# Designing a minibinder for a hemerythrin-like protein

The target is a hemerythrin-like metal-binding protein from Desulfovibrionaceae.

Target sequence: MNSQTHSALIWTPELSVHMEYLDNQHRSILRLIDTWWNKLNSGKFNATKENLAKIFSFLNRFTQQHLELEERVLDILEDHFDYSTETVAGHKMRHQVFRDDIMGHFHQDIMLRARSGDNGMDQLRPIAKWWVSHIKTEDRGYADVLAALTPERREDLYVHLIDSLLNRPIVIVGYKQFIKALRQTS

Starting binder: MPLSPEEREERDRREAKRKRRRPAVKVFEEAIKRLSAFLADPDDDDEEEEQRLTDEFVAAKRAFRAA

This is the structural model for those sequences.
């Protein structure tokens, strides 16, 4: 049992990126993964192929919405706050690696589940570690910029963000549905 | 170095727009904070509250567009 990874799934103020909306999404994803982890570990999750696929689709949808929003904030910082183009590109590349390599591996393993005796824990562990590591390390660069903003510049950031959301909305619906689905598949 | 008359006019226009939009930005910031905090609690399934917070978020976006 990797209890150190499990206890690291708790959001603490040191993880703040100094934008309450993103902090709440980070808190949400860590709690969702922690809840799923505990049900797997206690035998309270019915880990059929169908149930794993259902829960993963909600996790994937939330992940895509969060990463897109974070990338929009990065774009705003690049375009209007002198944030490094190279740093933004690197951050987005690490998001893409997560989408392709870690989330893709979990999806592939779900599709092959009928031949596996594993309950999904070995696939969930890299996802959990990625989120904690990403928030603690990769997000620090833009978090420092957000922390240093004057009230006037923070207001400007929100103006750009609202404009972005009006032009191309992000819907953050479904992680309540994720919890309901997780309860039903337990 | 002092601002030219054109630079002062541009500064004044930006400041007036900022002041005009500030209430809508604050309403949006609070609406998205409250909605995201509600959605971050996996044990809270009050659908009426979720709908109300969602409606406030939509209204806040609409108010910003009108400002």
């Amino acid at each position: 049992m990797n209890s150190q990874t499990h206890s690291a799934l708790i959001w603490t103020p040191e993880l703040s990126v100094h934008m309450e909306y993103l902090d709440n999404q980070h808190r949400s994803i860590l709690r969702l993964i922690d809840t799923w982890w505990n049900k797997l570990n206690s035998g309270k999750f019915n880990a059929t192929k169908e149930n794993l696929a259902k829960i993963f689709s909600f996790l994937n949808r939330f992940t895509q919405q969060h990463l897109e929003l974070e990338e929009r904030v990065l774009d705003i910082l690049e375009d209007h706050f002198d944030y490094s183009t190279e740093t933004v590109a690197g951050h987005k590349m690490r998001h893409q690696v997560f989408r392709d390599d870690i989330m893709g591996h979990f999806h592939q393993d779900i599709m092959l589940r009928a031949r596996s005796g594993d309950n999904g824990m070995d696939q969930l562990r890299p996802i959990a570690k990625w989120w904690v590591s990403h928030i603690k390390t990769e997000d620090r660069g833009y978090a420092d910029v957000l922390a240093a903003l004057t009230p006037e510049r923070r207001e400007d950031l929100y103006v750009h963000l609202i404009d972005s959301l009006l032009n191309r909305p992000i819907v953050i619906v479904g992680y309540k549905q994720f919890i309901k689905a997780l309860r039903q598949t337990s | 170095m002092p601002l030219s008359p054109e630079e002062r006019e541009e500064r004044d226009r930006r400041e007036a727009k900022r002041k005009r939009r500030r209430p809508a930005v604050k309403v949006f910031e609070e609406a998205i904070k409250r909605l995201s905090a509600f959605l971050a609690d996996p044990d809270d399934d009050d659908e009426e509250e979720e709908q109300r917070l969602t409606d406030e978020f939509v209204a806040a976006k609409r108010a910003f567009r009108a400002a």

All structures and binding changes here are computed, and none has been checked by experiment.

## Round 1

Problem: Would the binder swap F28->Y tighten or loosen the predicted grip on the target?

Solution: Loosen it sharply, by prediction, so the starting design remains our baseline. F28, in the binder's first helix, rests against target Y158, I162 and L165. With tyrosine, the binder cannot be placed reliably. The added hydroxyl may be hard to accommodate in this particular packing arrangement.

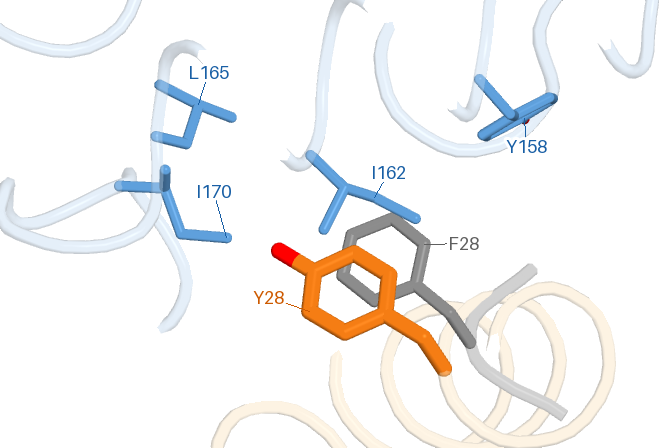
F28->Y beside target Y158, I162, L165 and I170, with the old side chain gray, the new one orange and target residues blue. In every panel, a dashed line is a polar contact in that particular model; a bond that most other predictions lack is treated as absent in the text.

## Round 2

Problem: Can you tell whether R22->M, F28->Q, E29->K and F38->L together damage the interface?

Solution: Yes, predicted binding suffers badly, and the baseline stays. These first-helix residues all touch the target: R22 forms a salt bridge with its E155, F28 and E29 meet its Y158, and F38 holds its K176. No dependable pose emerges afterward. Losing a charge pair and two aromatic rings is a plausible cause, though no swap can be singled out.

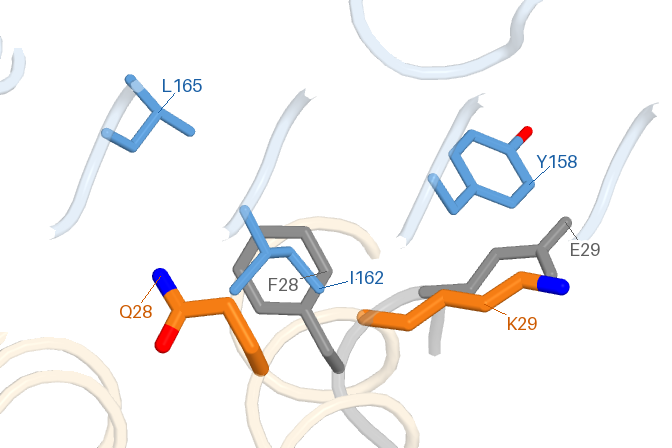
F28->Q and E29->K with target Y158, I162 and L165.

## Round 3

Problem: How would K33->F, D41->P, E50->D and K61->R change the binder's engagement with the target?

Solution: They greatly weaken modelled engagement and are dropped. In the baseline, binder K33 pairs with target E20, and K61 lies against target L166. The binder's loop residue D41 makes a backbone hydrogen bond to target K176, which binder E50 only grazes. The variant's placement is uncertain. Phenylalanine cannot keep the salt bridge, and proline may distort the loop.

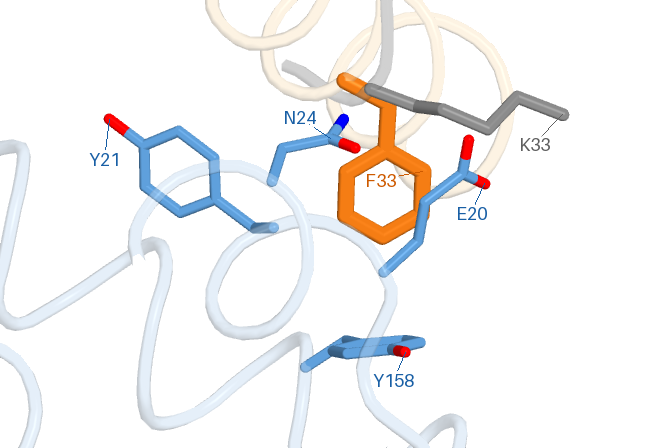
K33->F with target E20, Y21, N24 and Y158.

## Round 4

Problem: Would L39->Y, D44->L, E47->Y and E50->P tighten or loosen the modelled grip?

Solution: Loosen it, the prediction says, so the baseline stands. Binder Y39 keeps leucine's contact with target I172 and adds G174, while binder L44 retains a backbone hydrogen bond to target K176. However, binder position 47 loses its salt bridge to target K180, and F38 loses its backbone bond to target K176. Proline may also unsettle the binder's second helix.

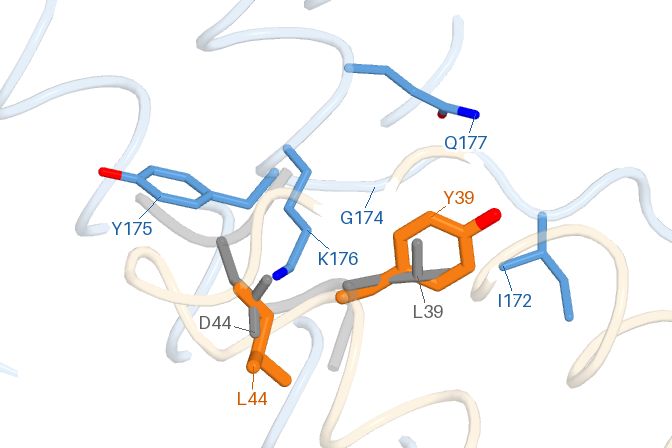
L39->Y and D44->L with target I172, G174, Y175, K176 and Q177.

## Round 5

Problem: Does D41->S damage the interface?

Solution: No, it is predicted to benefit binding, and it joins the baseline. Serine keeps this loop position's backbone hydrogen bond to target K176. Binder L39 and D43 gain backbone bonds to that lysine, and binder L35 now meets target I172. In exchange, binder D44 loses its bond to the lysine and E47 its salt bridge to target K180. A small, neutral residue may let this acidic loop settle more favorably.

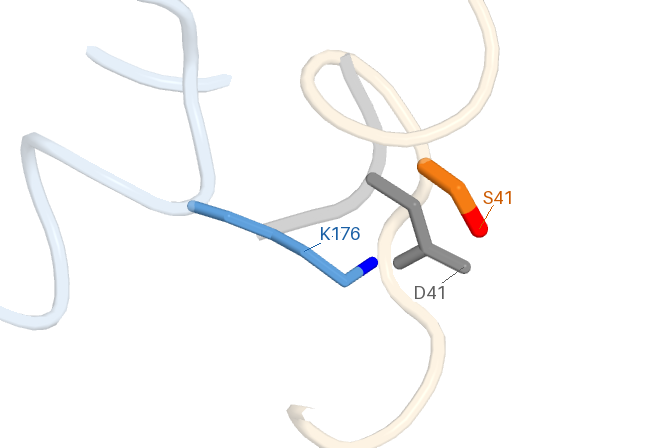
D41->S with target K176.

## Round 6

Problem: How would I32->W, S36->R, A40->Y and F64->V change engagement?

Solution: Computed engagement falls steeply, and none is kept. Binder I32, S36 and A40 fit along target Y21, N24 and S28, while F64, in the binder's second helix, covers target V159, I162, D163 and L166. The new contacts cannot be assigned with confidence. Three larger side chains probably crowd one patch while valine underfills the other.

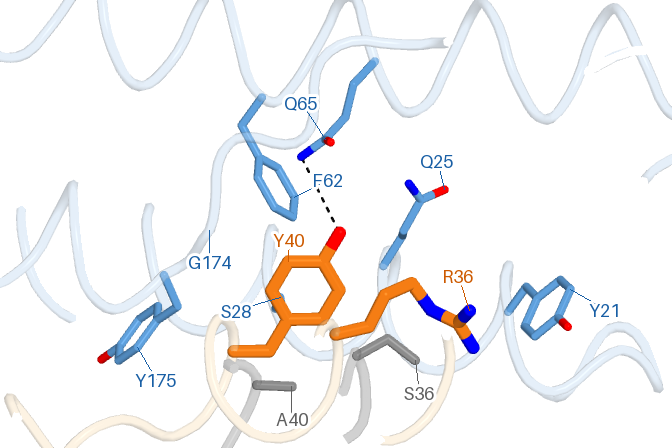
A40->Y and S36->R with target residues including Y21, Q25, S28 and Y175.

## Round 7

Problem: Would S36->L, F38->Q, D43->Q and D44->Y tighten or loosen the expected grip?

Solution: They are expected to loosen it greatly, leaving the baseline as it is. Binder S36 hydrogen-bonds to target N24, while binder F38 and D43 make backbone bonds to target K176, which binder D44 just brushes. No trustworthy complex results from the swaps. Losing serine's hydroxyl and phenylalanine's packing could both contribute.

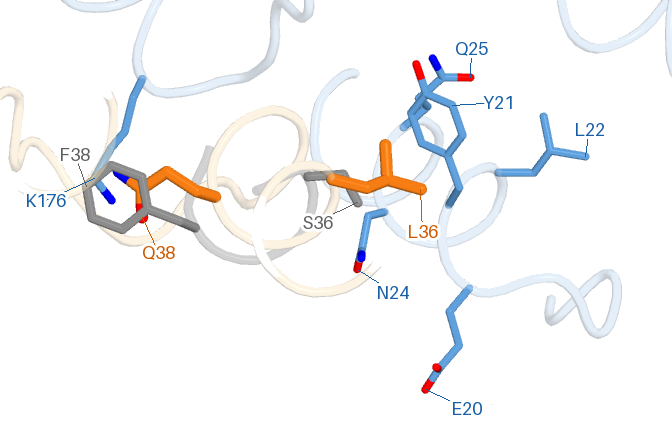
S36->L and F38->Q, laid onto the earlier design's pose, with target residues including Y21, N24 and K176.

## Round 8

Problem: Can you tell whether E29->N, A37->G, E47->D and T54->R damage the interface?

Solution: Predicted binding improves, and all four enter the baseline. In the binder's second helix, two positions without steady contacts acquire them: D47 forms a salt bridge with target K180, and R54 hydrogen-bonds to the backbone of target I172. Binder N29 still meets target Y158, and G37, like alanine, hardly reaches target N24. Elsewhere, binder I32 gains target I172, while binder A40, F57 and K61 each lose a contact. The new polar links may explain the gain, but neither is tested alone.

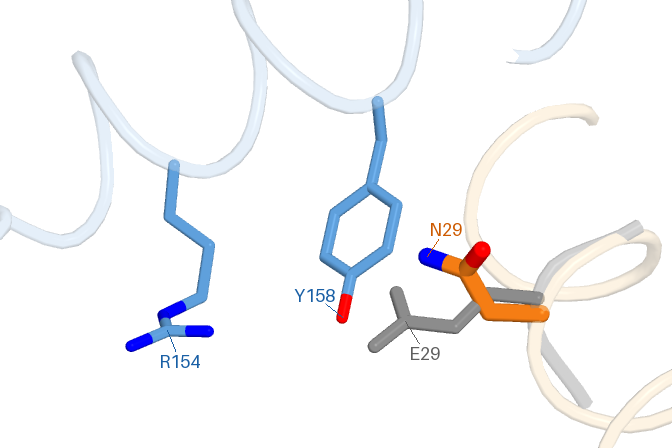
E29->N with target R154 and Y158.

## Round 9

Problem: How would I32->E, K61->F, F64->H and R65->K change engagement?

Solution: They weaken predicted engagement severely and are set aside. Binder E32 keeps target Y21 but loses I172. Binder H64 hydrogen-bonds to target D163 but gives up V159. Binder F61 and K65 still touch target L166, with F61 also reaching target L165. Polar groups at two hydrophobic positions probably cost more than the added contacts return.

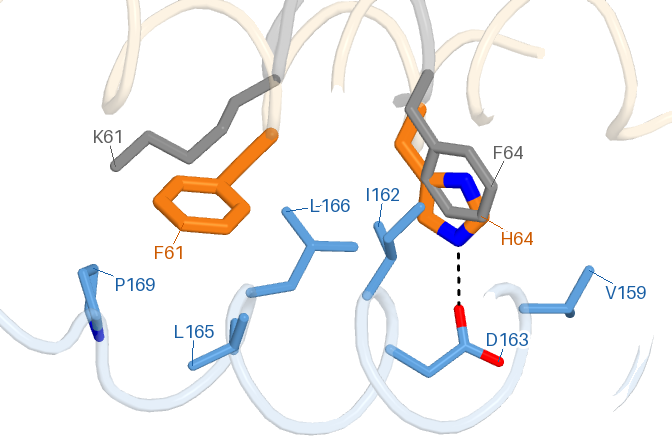
F64->H and K61->F with target V159, I162, D163, L165, L166 and P169.

## Round 10

Problem: Would R18->H, F38->Q, D43->Y and R54->L tighten or loosen the computed grip?

Solution: The computed grip is far looser, so we keep the baseline. R18, in the binder's first helix, forms salt bridges with target E152 and D156, whereas histidine offers a hydrogen bond to D156 and contact with V159. Binder Q38 and Y43 only skim target K176, and binder L54 loses the bond to target I172. Several polar anchors go at once, which may account for the drop.

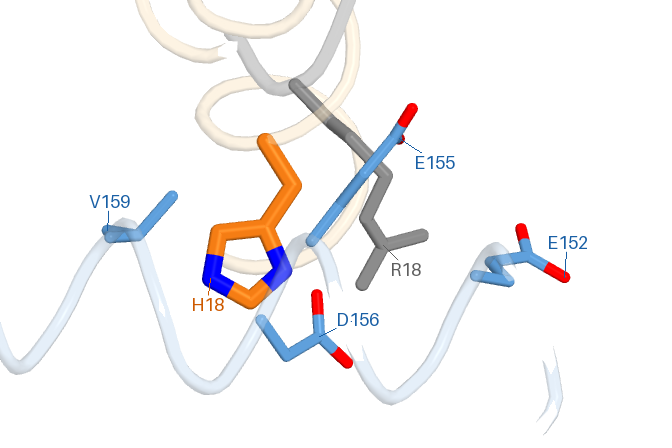
R18->H with target E152, E155, D156 and V159.

## Round 11

Problem: Do R18->Q, I32->L, S36->V and R54->I damage the interface?

Solution: Yes, binding is predicted to suffer heavily, and the swaps are discarded. Binder Q18 trades both salt bridges for contact with target V159. Binder L32 and I54 both lose target I172. Binder V36 still lies against target Y21 and N24 but lacks serine's hydrogen bond. New contacts elsewhere, including a salt bridge from binder R22 to target D156, apparently fail to compensate.

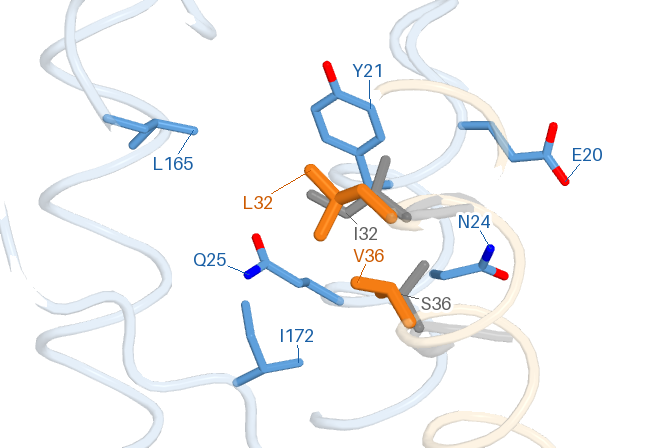
S36->V and I32->L with target residues including Y21, N24 and I172.

## Round 12

Problem: How would R18->H, I32->R, G37->K and F38->V change engagement?

Solution: Modelled engagement is much weaker, and the baseline holds. With no reliable pose, we can reason only from the old contacts. Histidine probably gives up the salt bridges to target E152 and D156, arginine brings charge to target Y21 and I172, and valine offers target K176 less surface. Binder G37 has little target contact, so lysine's role is unclear.

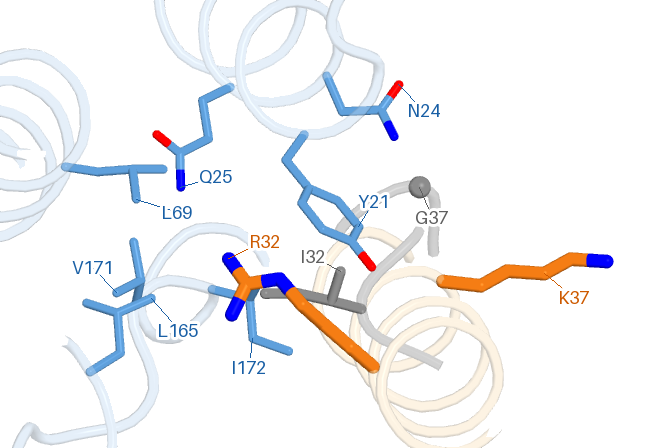
I32->R and G37->K with target residues including Y21, N24, L165 and I172.

## Round 13

Problem: On the present baseline, would F28->Y tighten or loosen the predicted grip?

Solution: Neither, likely: the prediction is about level, and F28 stays. Binder Y28 keeps target I162 and loses L165. The same swap is very costly in round 1, so its effect depends on the surrounding design. Here F28 already lacks its earlier contact with target Y158, perhaps leaving room for a hydroxyl, but the contacts do not settle this.

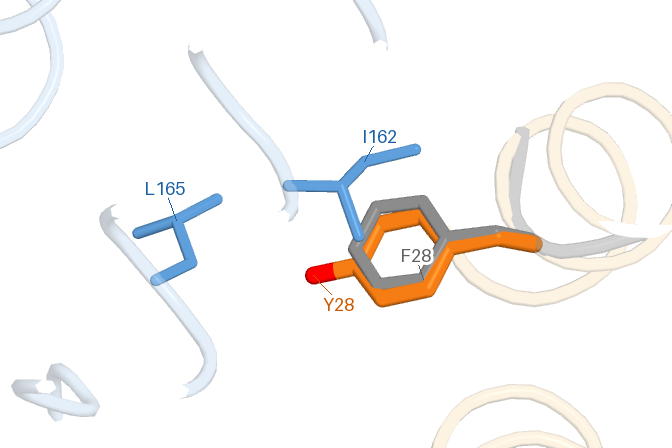
F28->Y with target I162 and L165.

## Round 14

Problem: Does F38->W damage the interface?

Solution: No, predicted binding holds about steady, and the baseline is unchanged. Binder W38 preserves both the packing and the backbone hydrogen bond with target K176, so the larger ring seems to fit. Binder R65 gains a bond to the backbone of target L166, without evident benefit.

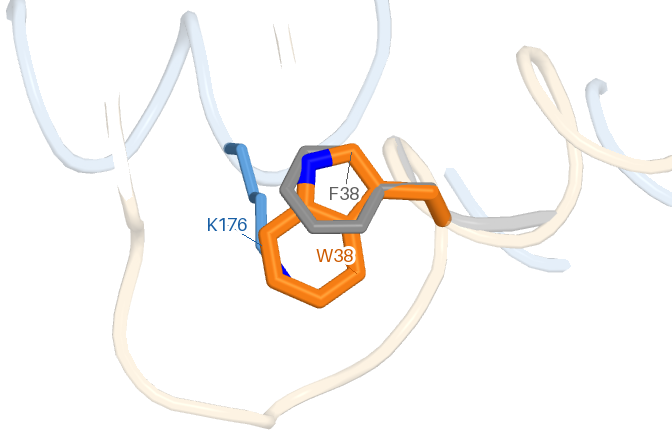
F38->W with target K176.

## Round 15

Problem: How would F38->Y change engagement?

Solution: It leaves computed engagement essentially unchanged, and F38 is retained. Binder Y38 makes the same two interactions with target K176. All three aromatic rings appear to offer a suitable surface for lysine's long side chain.

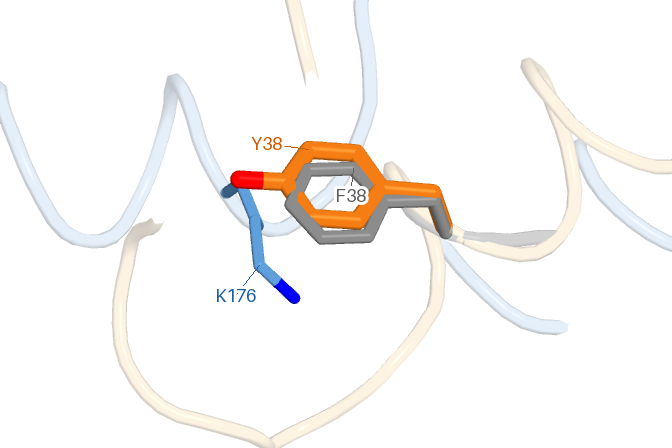
F38->Y with target K176.

## What this target wants

The best design is the baseline from round 8. It carries E29->N, A37->G, D41->S, E47->D and T54->R, and is predicted to bind far better than the start.

Final binder: MPLSPEEREERDRREAKRKRRRPAVKVFNEAIKRLSGFLASPDDDDDEEEQRLRDEFVAAKRAFRAA

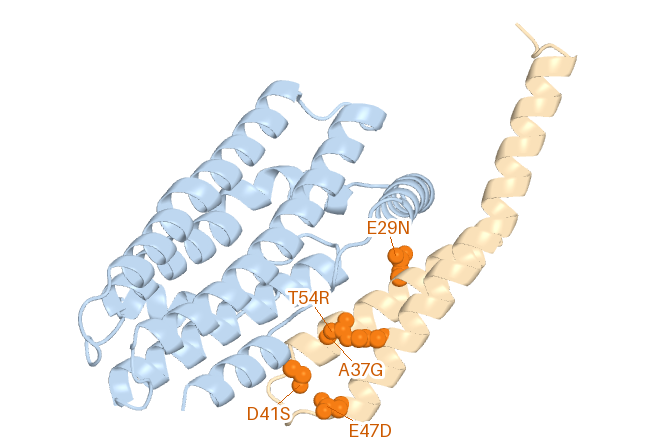
The final complex, with the target pale blue, the binder pale orange and side chains that differ from the start as orange spheres.

The predictions favor hydrophobic side chains on two target patches. Binder F28 and F64 cover the helix bearing target I162, L165 and L166, while binder I32, L35, L39 and F57 gather around target I172. Small residues at binder positions 36 and 40 appear to suit the helix bearing target N24 and S28, with S36 supplying a hydrogen bond.

Around these patches, they favor matched charges: binder R18 and R22 face target E152, E155 and D156, while binder D45, D47 and E50 face target K180. Binder R54 reaches the backbone of target I172. Target K176 is held by backbone hydrogen bonds in and beside the binder's loop, where serine at 41 is the only swap shown to help on its own, and by any of F, W or Y at binder position 38.

The predictions disfavor charge at binder position 32, bulk at 36 and 40, smaller or polar replacements for F64, prolines at 41 and 50, and loss of R18, R54 or the ring at 38. These cautions come from combined swaps, so each is an inference. Tyrosine at 28 is tolerated in only one of the two settings tried, which makes phenylalanine the safer choice.